# Nanobody variants against the iron transporter FeoA

The target was FeoA from Paraclostridium: MSVNKLSIGSSGIVDYIFGENDFTRRLLALGCIEGTKITVKKIAPLGDPIIVNFRGFDIALRKKEAEYIKIK

The starting nanobody was: ELQLVESGGGLVQAGGSLTVSCAASGFTFSSVVMGWSRQAPGKERELVAAINSGGDTDYADTVKGRFTISRDNAKNTLYLQMNSLKPEDTAMYYCAKIDGPRGEMTAYWGQGTQVTVSG

Structure prediction before any mutation:
């Protein structure tokens, strides 16, 4: 399943990143890799953006961007 | 030495089916995420299917419902069954090692196998 399926305050463990683009390469460079714990911090009222934290980074994700991050 | 060898490509009519395969060696095949990427002339490479070590699959929206990824861990072989093929599926198809156990998401692929869909 993807990060966009997590509720506020929930965490998952990253399985892999499904995508080959500049955004996914940036995630990998920041350490969003297999085994990384990722937590949903906020979800905006319209469901987008989704604020996630991993390795101390807060990152705003659009719904489609959250779909790249597959969790175990 | 890590090696991925794709095969099974060819010319097929629109609406037809084709299976491509990938023989893998040089790593513990059963423990990694494997996938298929494709690249058409003048386009960026696109990851179209992935399968994790537990057998869970994912697909790009453009192929979902038509393509099926599978793996045979006893034979170190990855497959992509492509059904209802369209001319826009014409591309070089590459086997990819997507995920590693520590820190590196590195796609490795061989020379690829050409799939050409006419009509």
């Amino acid at each position: 399943m993807s990060v966009n399926k997590l509720s506020i305050g929930s965490s998952g463990i990253v399985d892999y990143i499904f995508g080959e683009n500049d955004f996914t390469r940036r995630l990998l460079a920041l350490g969003c890799i297999e085994g990384t714990k990722i937590t949903v911090k906020k979800i905006a009222p319209l469901g987008d953006p989704i604020i996630v934290n991993f390795r101390g980074f807060d990152i705003a994700l659009r719904k489609k961007e959250a779909e790249y991050i597959k969790i175990k | 030495e890590l090696q991925l060898v794709e095969s099974g490509g060819g010319l097929v009519q629109a609406g037809g089916s084709l299976t491509v395969s990938c023989a893998a060696s040089g790593f513990t095949f059963s423990s990694v995420v494997m996938g298929w990427s494709r690249q058409a002339p003048g386009k960026e490479r696109e990851l179209v299917a992935a399968i994790n070590s537990g057998g869970d699959t994912d697909y790009a929206d453009t192929v979902k419902g038509r393509f099926t990824i599978s793996r045979d861990n006893a034979k170190n072989t990855l497959y992509l069954q492509m059904n209802s093929l369209k001319p826009e599926d014409t591309a070089m198809y590459y086997c990819a090692k997507i995920d590693g156990p520590r820190g590196e998401m590195t796609a490795y692929w061989g020379q690829g196998t050409q799939v050409t869909v006419s009509g």

The site combined a target strand carrying Asp15, Tyr16 and Ile17, the following loop with Phe18 and Glu20, and nearby Leu28, Glu34 and Lys70. The nanobody met it with all three CDRs and part of its framework. Numbering is sequential along each chain and follows no antibody scheme.

Every structure and binding outcome here was computed rather than measured. Each mutant was built on and compared with the template, the best design up to that point.

## 1. A50I/P101N

Binder Ala50, in CDR2, lay against target Tyr16 and Phe18, while Pro101, in CDR3, grazed target Glu34. Computed binding went down, and the pair was dropped. No reliable pose emerged; isoleucine may have crowded the aromatic rings, but either edit could have been responsible.

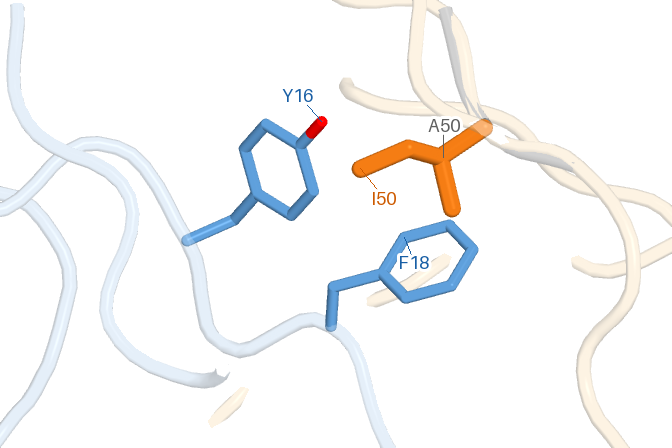
A50I laid onto the earlier pose near target Tyr16 and Phe18, with the old side chain gray, the new one orange and target residues blue. Here and below, any dashes link polar atoms that lie close in one sampled model; the text counts only contacts that most of the models share.

## 2. M105D

Met105 of CDR3 rested on target Tyr16, Ile17 and Leu28. Predicted binding hardly moved, so the template stayed. Aspartate gave up that packing and only brushed target Arg25, while framework Arg45 gained a possibly compensating salt bridge to target Glu20.

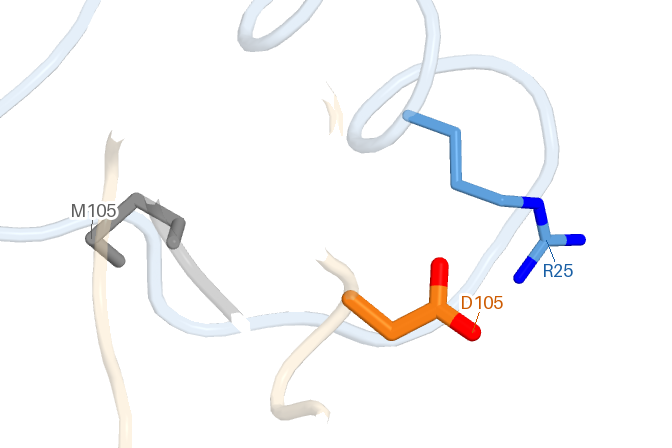
M105D near target Arg25, with the old binder laid onto the new pose.

## 3. D56R/P101R

Asp56 of CDR2 had no lasting target contact, and binder Pro101 just reached target Glu34. The modelled interface improved, and this mutant became the template. Arg56 formed a salt bridge with target Asp15, and Arg101 another with target Glu34. Hydrogen bonds also appeared from binder Asp58 to target Tyr16, and between the backbones of binder Gly100 and target Glu34. Matching the acidic surface probably helped, though neither arginine was introduced alone.

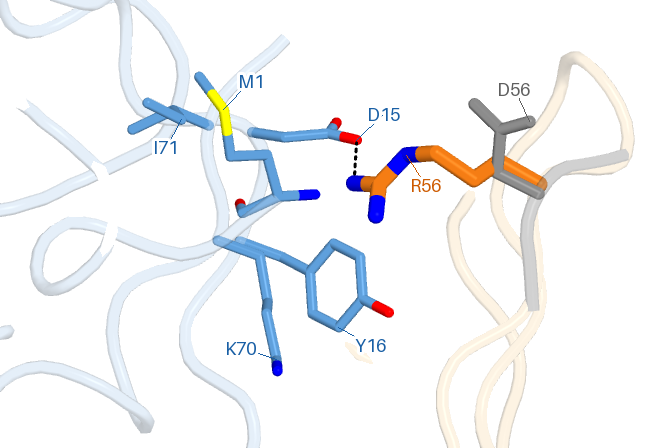
D56R with target Asp15, Tyr16, Lys70 and Ile71.

## 4. N52G/D58N/R101Y

In CDR2, Asn52 hydrogen-bonded to target Asp15, while Asp58 bonded to target Tyr16, touched Phe18 and paired with Lys70. Binder Arg101 paired with target Glu34. The calculation strongly disfavored this mutant, which was discarded. No trustworthy pose remained, but removing two paired charges and a hydrogen-bonding side chain together was plausibly too costly.

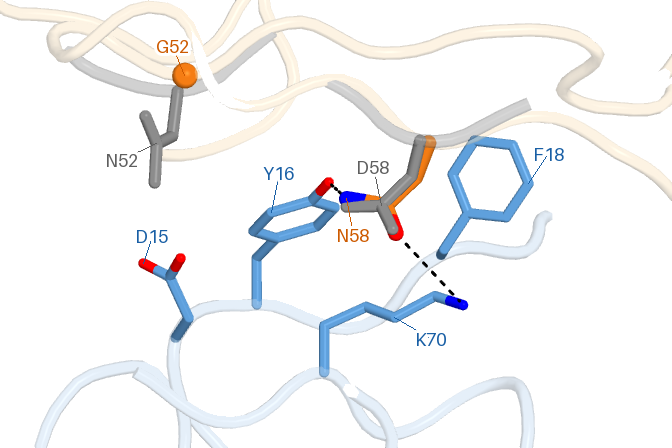
D58N and N52G with target Asp15, Tyr16, Phe18 and Lys70.

## 5. G100M

Gly100 of CDR3 shared a backbone hydrogen bond with target Glu34. Computed binding stayed level, and the edit was not kept. Methionine lay against target Tyr16, Ile17 and Leu28; binder Met105 reached target Ile17, and binder Thr106 bonded to target Glu20. These gains may merely have offset the loss of the backbone bond.

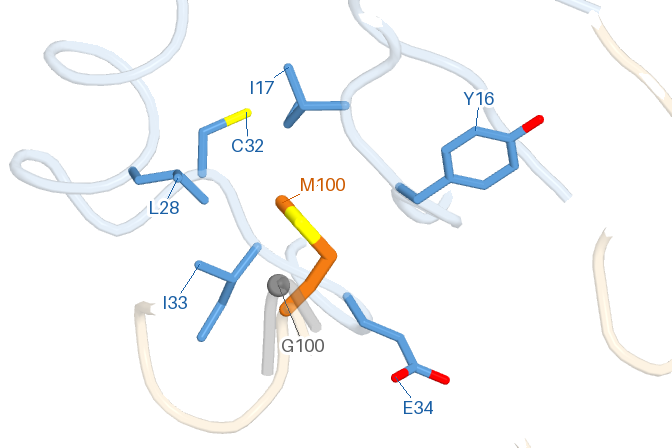
G100M among target Tyr16, Ile17, Leu28 and Glu34.

## 6. M105D

On the current template, binder Met105 leaned only on target Leu28. The edit was predicted to stabilize the complex and was carried forward. Asp105 contacted target Glu20 and made a salt bridge with Arg25 on the target's helix. The same edit had been neutral in mutant 2, so the intervening arginines may have shifted CDR3 enough for the charges to pair.

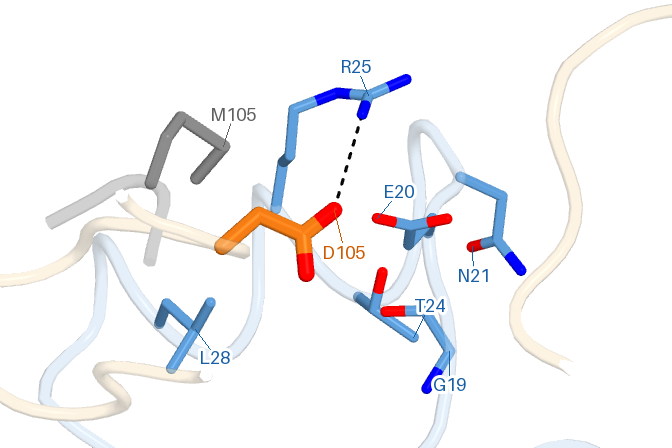
M105D with target Glu20, Arg25 and Leu28.

## 7. R56N/Y59V/G103H

Binder Arg56 held target Asp15 and the backbone of Ile71. Tyr59 of CDR2 skimmed target Phe18, and Gly103 of CDR3 lightly touched target Leu28, Ala29 and Ile33. The modelled interface deteriorated, leaving the template in place. Asn56 had no steady partner, while Val59 and His103 remained marginal. Losing the arginine's bonds was a likely cause, though it was not isolated.

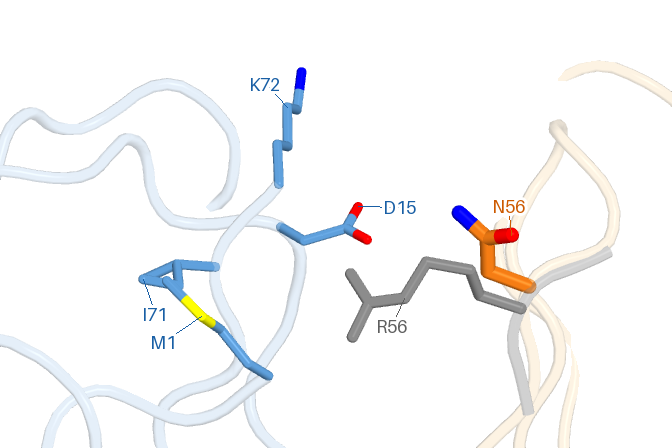
R56N with target Met1, Asp15, Ile71 and Lys72.

## 8. G100S

Binder Gly100 now made only glancing contact with target Leu28, Ile33 and Glu34. Serine was favored by the calculation and joined the template. It settled against target Tyr16 and restored the backbone bond to Glu34. A small side chain may have steadied the loop while still letting the backbones meet.

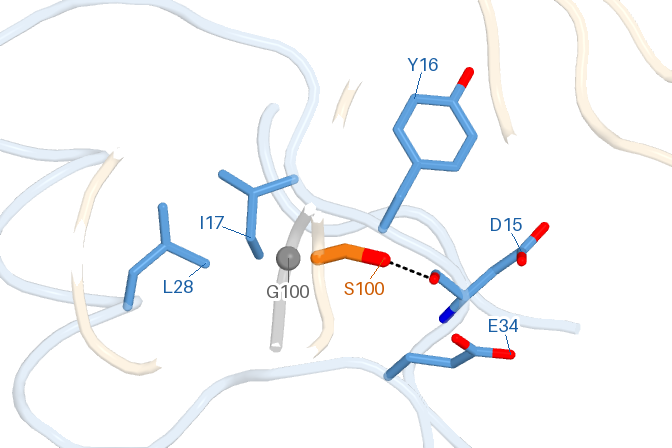
G100S with target Tyr16, Ile17, Leu28 and Glu34.

## 9. A50M

The methyl group of binder Ala50 sat against target Tyr16 and Phe18. Computed binding went down sharply, and alanine stayed. As in mutant 1, no dependable pose was found, suggesting that these rings left little room for a larger side chain.

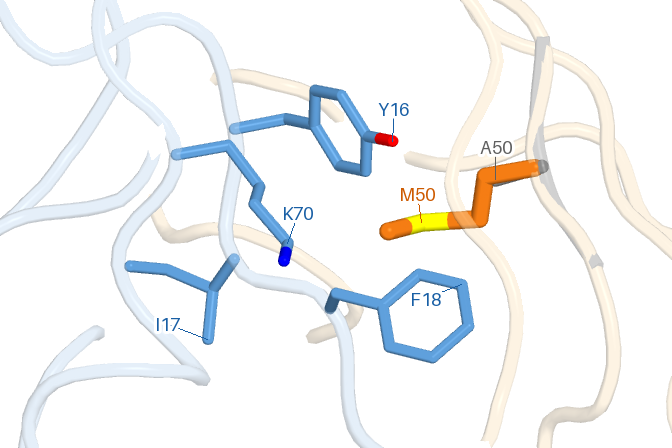
A50M laid onto the earlier pose near target Tyr16, Ile17, Phe18 and Lys70.

## 10. G103A

Binder Gly103 by now formed a backbone hydrogen bond with target Ala29. The calculation was indifferent to the edit, and glycine was retained. Alanine traded that bond for packing against the same residue, and binder Arg101 lost its salt bridge to target Glu34. The contacts did not explain why these losses cost so little.

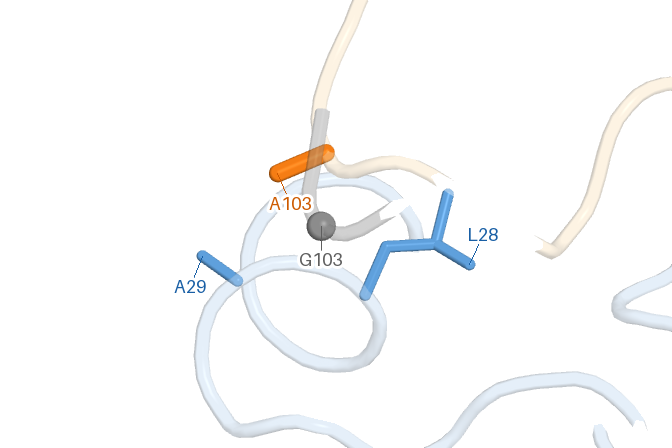
G103A beside target Leu28 and Ala29.

## 11. S100F

Binder Ser100 touched target Tyr16 and bonded to the backbone of Glu34. Phenylalanine was predicted to diminish binding greatly and was rejected. The ring reached target Ile17 and Leu28, but both serine contacts vanished, and binder Arg101 let go of target Glu34. Since flexible methionine had been tolerated earlier, rigid bulk may have displaced the loop.

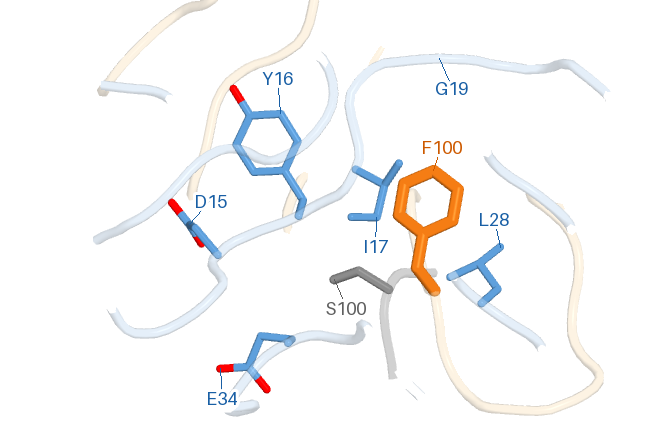
S100F with target Tyr16, Ile17, Leu28 and Glu34.

## 12. S100Q/R101S/A107K

Within CDR3, Ser100 engaged target Tyr16 and Glu34, Arg101 paired with that same glutamate, and Ala107 had no steady contact. Computed binding went up, and all three edits entered the template. Gln100 lay on target Ile17 and Leu28 and hydrogen-bonded to the Ile17 backbone. Ser101 merely grazed target Ile33, but Lys107 formed a salt bridge with target Glu20, and binder Asp105 gained contact with target Leu28. Together these apparently outweighed the lost bonds to target Glu34.

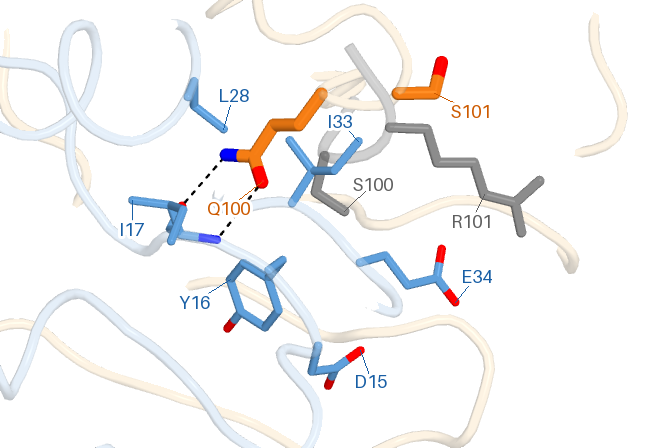
S100Q and R101S with target Ile17, Leu28, Ile33 and Glu34.

## 13. D99P

Asp99 of CDR3 had no persistent contact in this template. The modelled interface was about as good as before, and the edit was left out. Proline met target Leu28, binder Ile98 met target Tyr16, and binder Arg102 bonded to the backbone of target Ala29. However, Arg102 also approached the like charge of target Arg55, and binder Gln100 lost its contacts, so the changes probably cancelled.

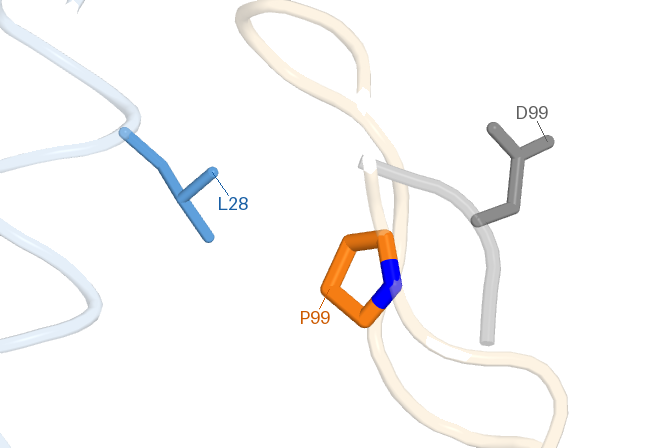
D99P beside target Leu28.

## 14. G103V

Binder Gly103 still bonded to the backbone of target Ala29. Valine was predicted to destabilize the complex and was set aside. It found no stable contact, and binder Asp105 lost target Arg25 and Leu28, although binder Gln100 gained target Tyr16. A branched side chain may have distorted a turn that could accommodate alanine.

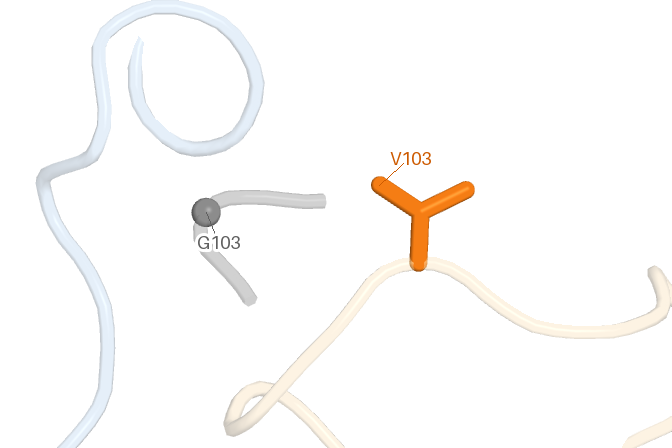
G103V with the old binder laid onto the new pose and no target residue close enough to draw.

## 15. Y59V

Binder Tyr59 was at the edge of contact with target Phe18. Predicted binding was essentially unchanged, as was the template. Valine made the same faint contact, suggesting that this position contributed little and was not the main problem in mutant 7.

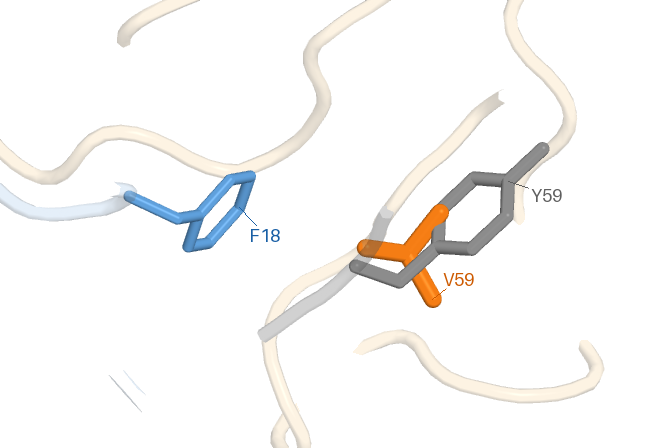
Y59V beside target Phe18.

## 16. R56N/D105W

Binder Arg56 engaged target Asp15 and Ile71, while binder Asp105 paired with target Arg25 and touched Leu28. The calculation disfavored the pair, and neither was kept. Both salt bridges disappeared. Trp105 spread over target Ile17, Gly19, Glu20 and Leu28 and hydrogen-bonded to Glu20, but framework Ser37 and Leu47 lost their bonds to that glutamate. Broader packing seemingly could not repay the polar losses.

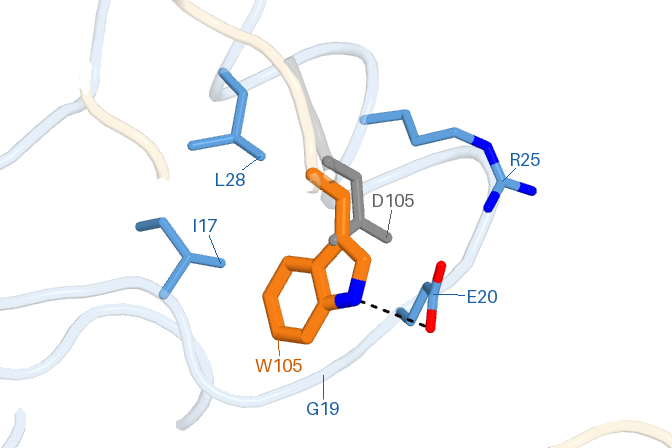
D105W with target Ile17, Gly19, Glu20, Arg25 and Leu28.

## 17. V33I/Y59V/G103V

Val33 of CDR1 rested on target Tyr16, binder Tyr59 brushed target Phe18, and binder Gly103 bonded to target Ala29. Computed binding went down, so the template stood. Ile33 and Val59 kept the earlier contacts, while Val103 touched target Ala29 without the backbone bond. Binder Gln100 gained a backbone bond to target Glu34, but binder Asp105 again lost target Arg25. The resemblance to mutant 14 pointed to G103V.

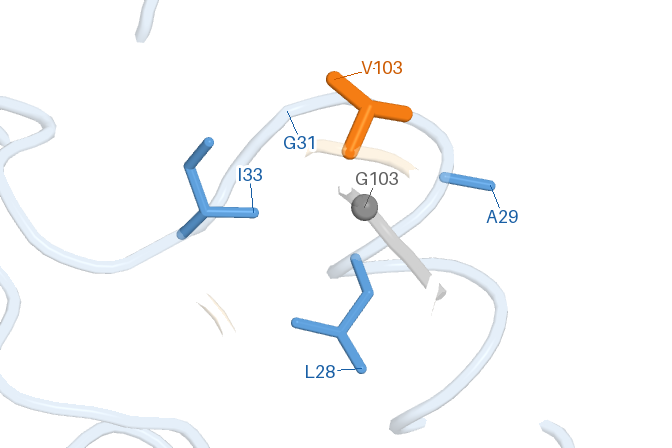
G103V with target Leu28, Ala29, Gly31 and Ile33.

## The best design

Mutant 12 ranked highest overall: ELQLVESGGGLVQAGGSLTVSCAASGFTFSSVVMGWSRQAPGKERELVAAINSGGRTDYADTVKGRFTISRDNAKNTLYLQMNSLKPEDTAMYYCAKIDQSRGEDTKYWGQGTQVTVSG

It carried D56R/G100Q/P101S/M105D/A107K relative to the start. Its computed binding was far better, and its interface was predicted with moderate confidence.

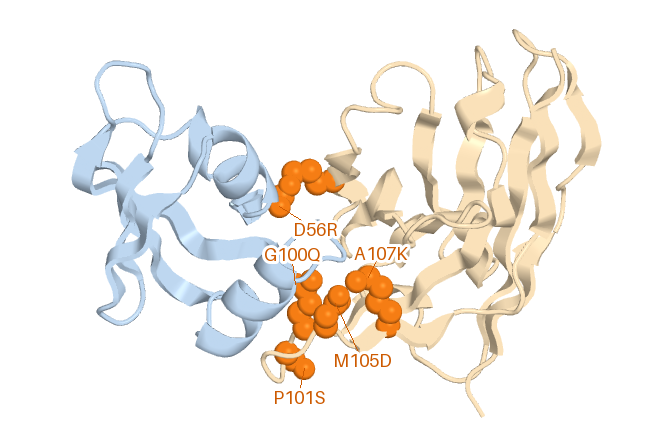
The final complex, with the target pale blue, the binder pale orange and side chains that differ from the start as orange spheres.

## What this target wants from a binder

The predictions favored complementary charges around a snug hydrophobic patch: binder Arg56 for target Asp15, Asp58 for target Lys70, Asp105 for target Arg25, and Arg45 and Lys107 for target Glu20. Only Asp105 was tested alone, and its benefit depended on the template. Binder Asn52, Ser37 and the Leu47 backbone added hydrogen bonds to the same target acids.

Target Tyr16 and Phe18 were covered by binder Val33, Leu47 and a small Ala50. In CDR3, the calculation preferred serine at position 100, or glutamine alongside Ser101 and Lys107, each bonding to the target's backbone. Glycine or alanine suited position 103.

The predictions argued against enlarging binder Ala50, placing phenylalanine at 100 or valine at 103, and stripping the paired charges from CDR2. Extra hydrophobic contact brought no predicted gain where it displaced hydrogen bonds or salt bridges.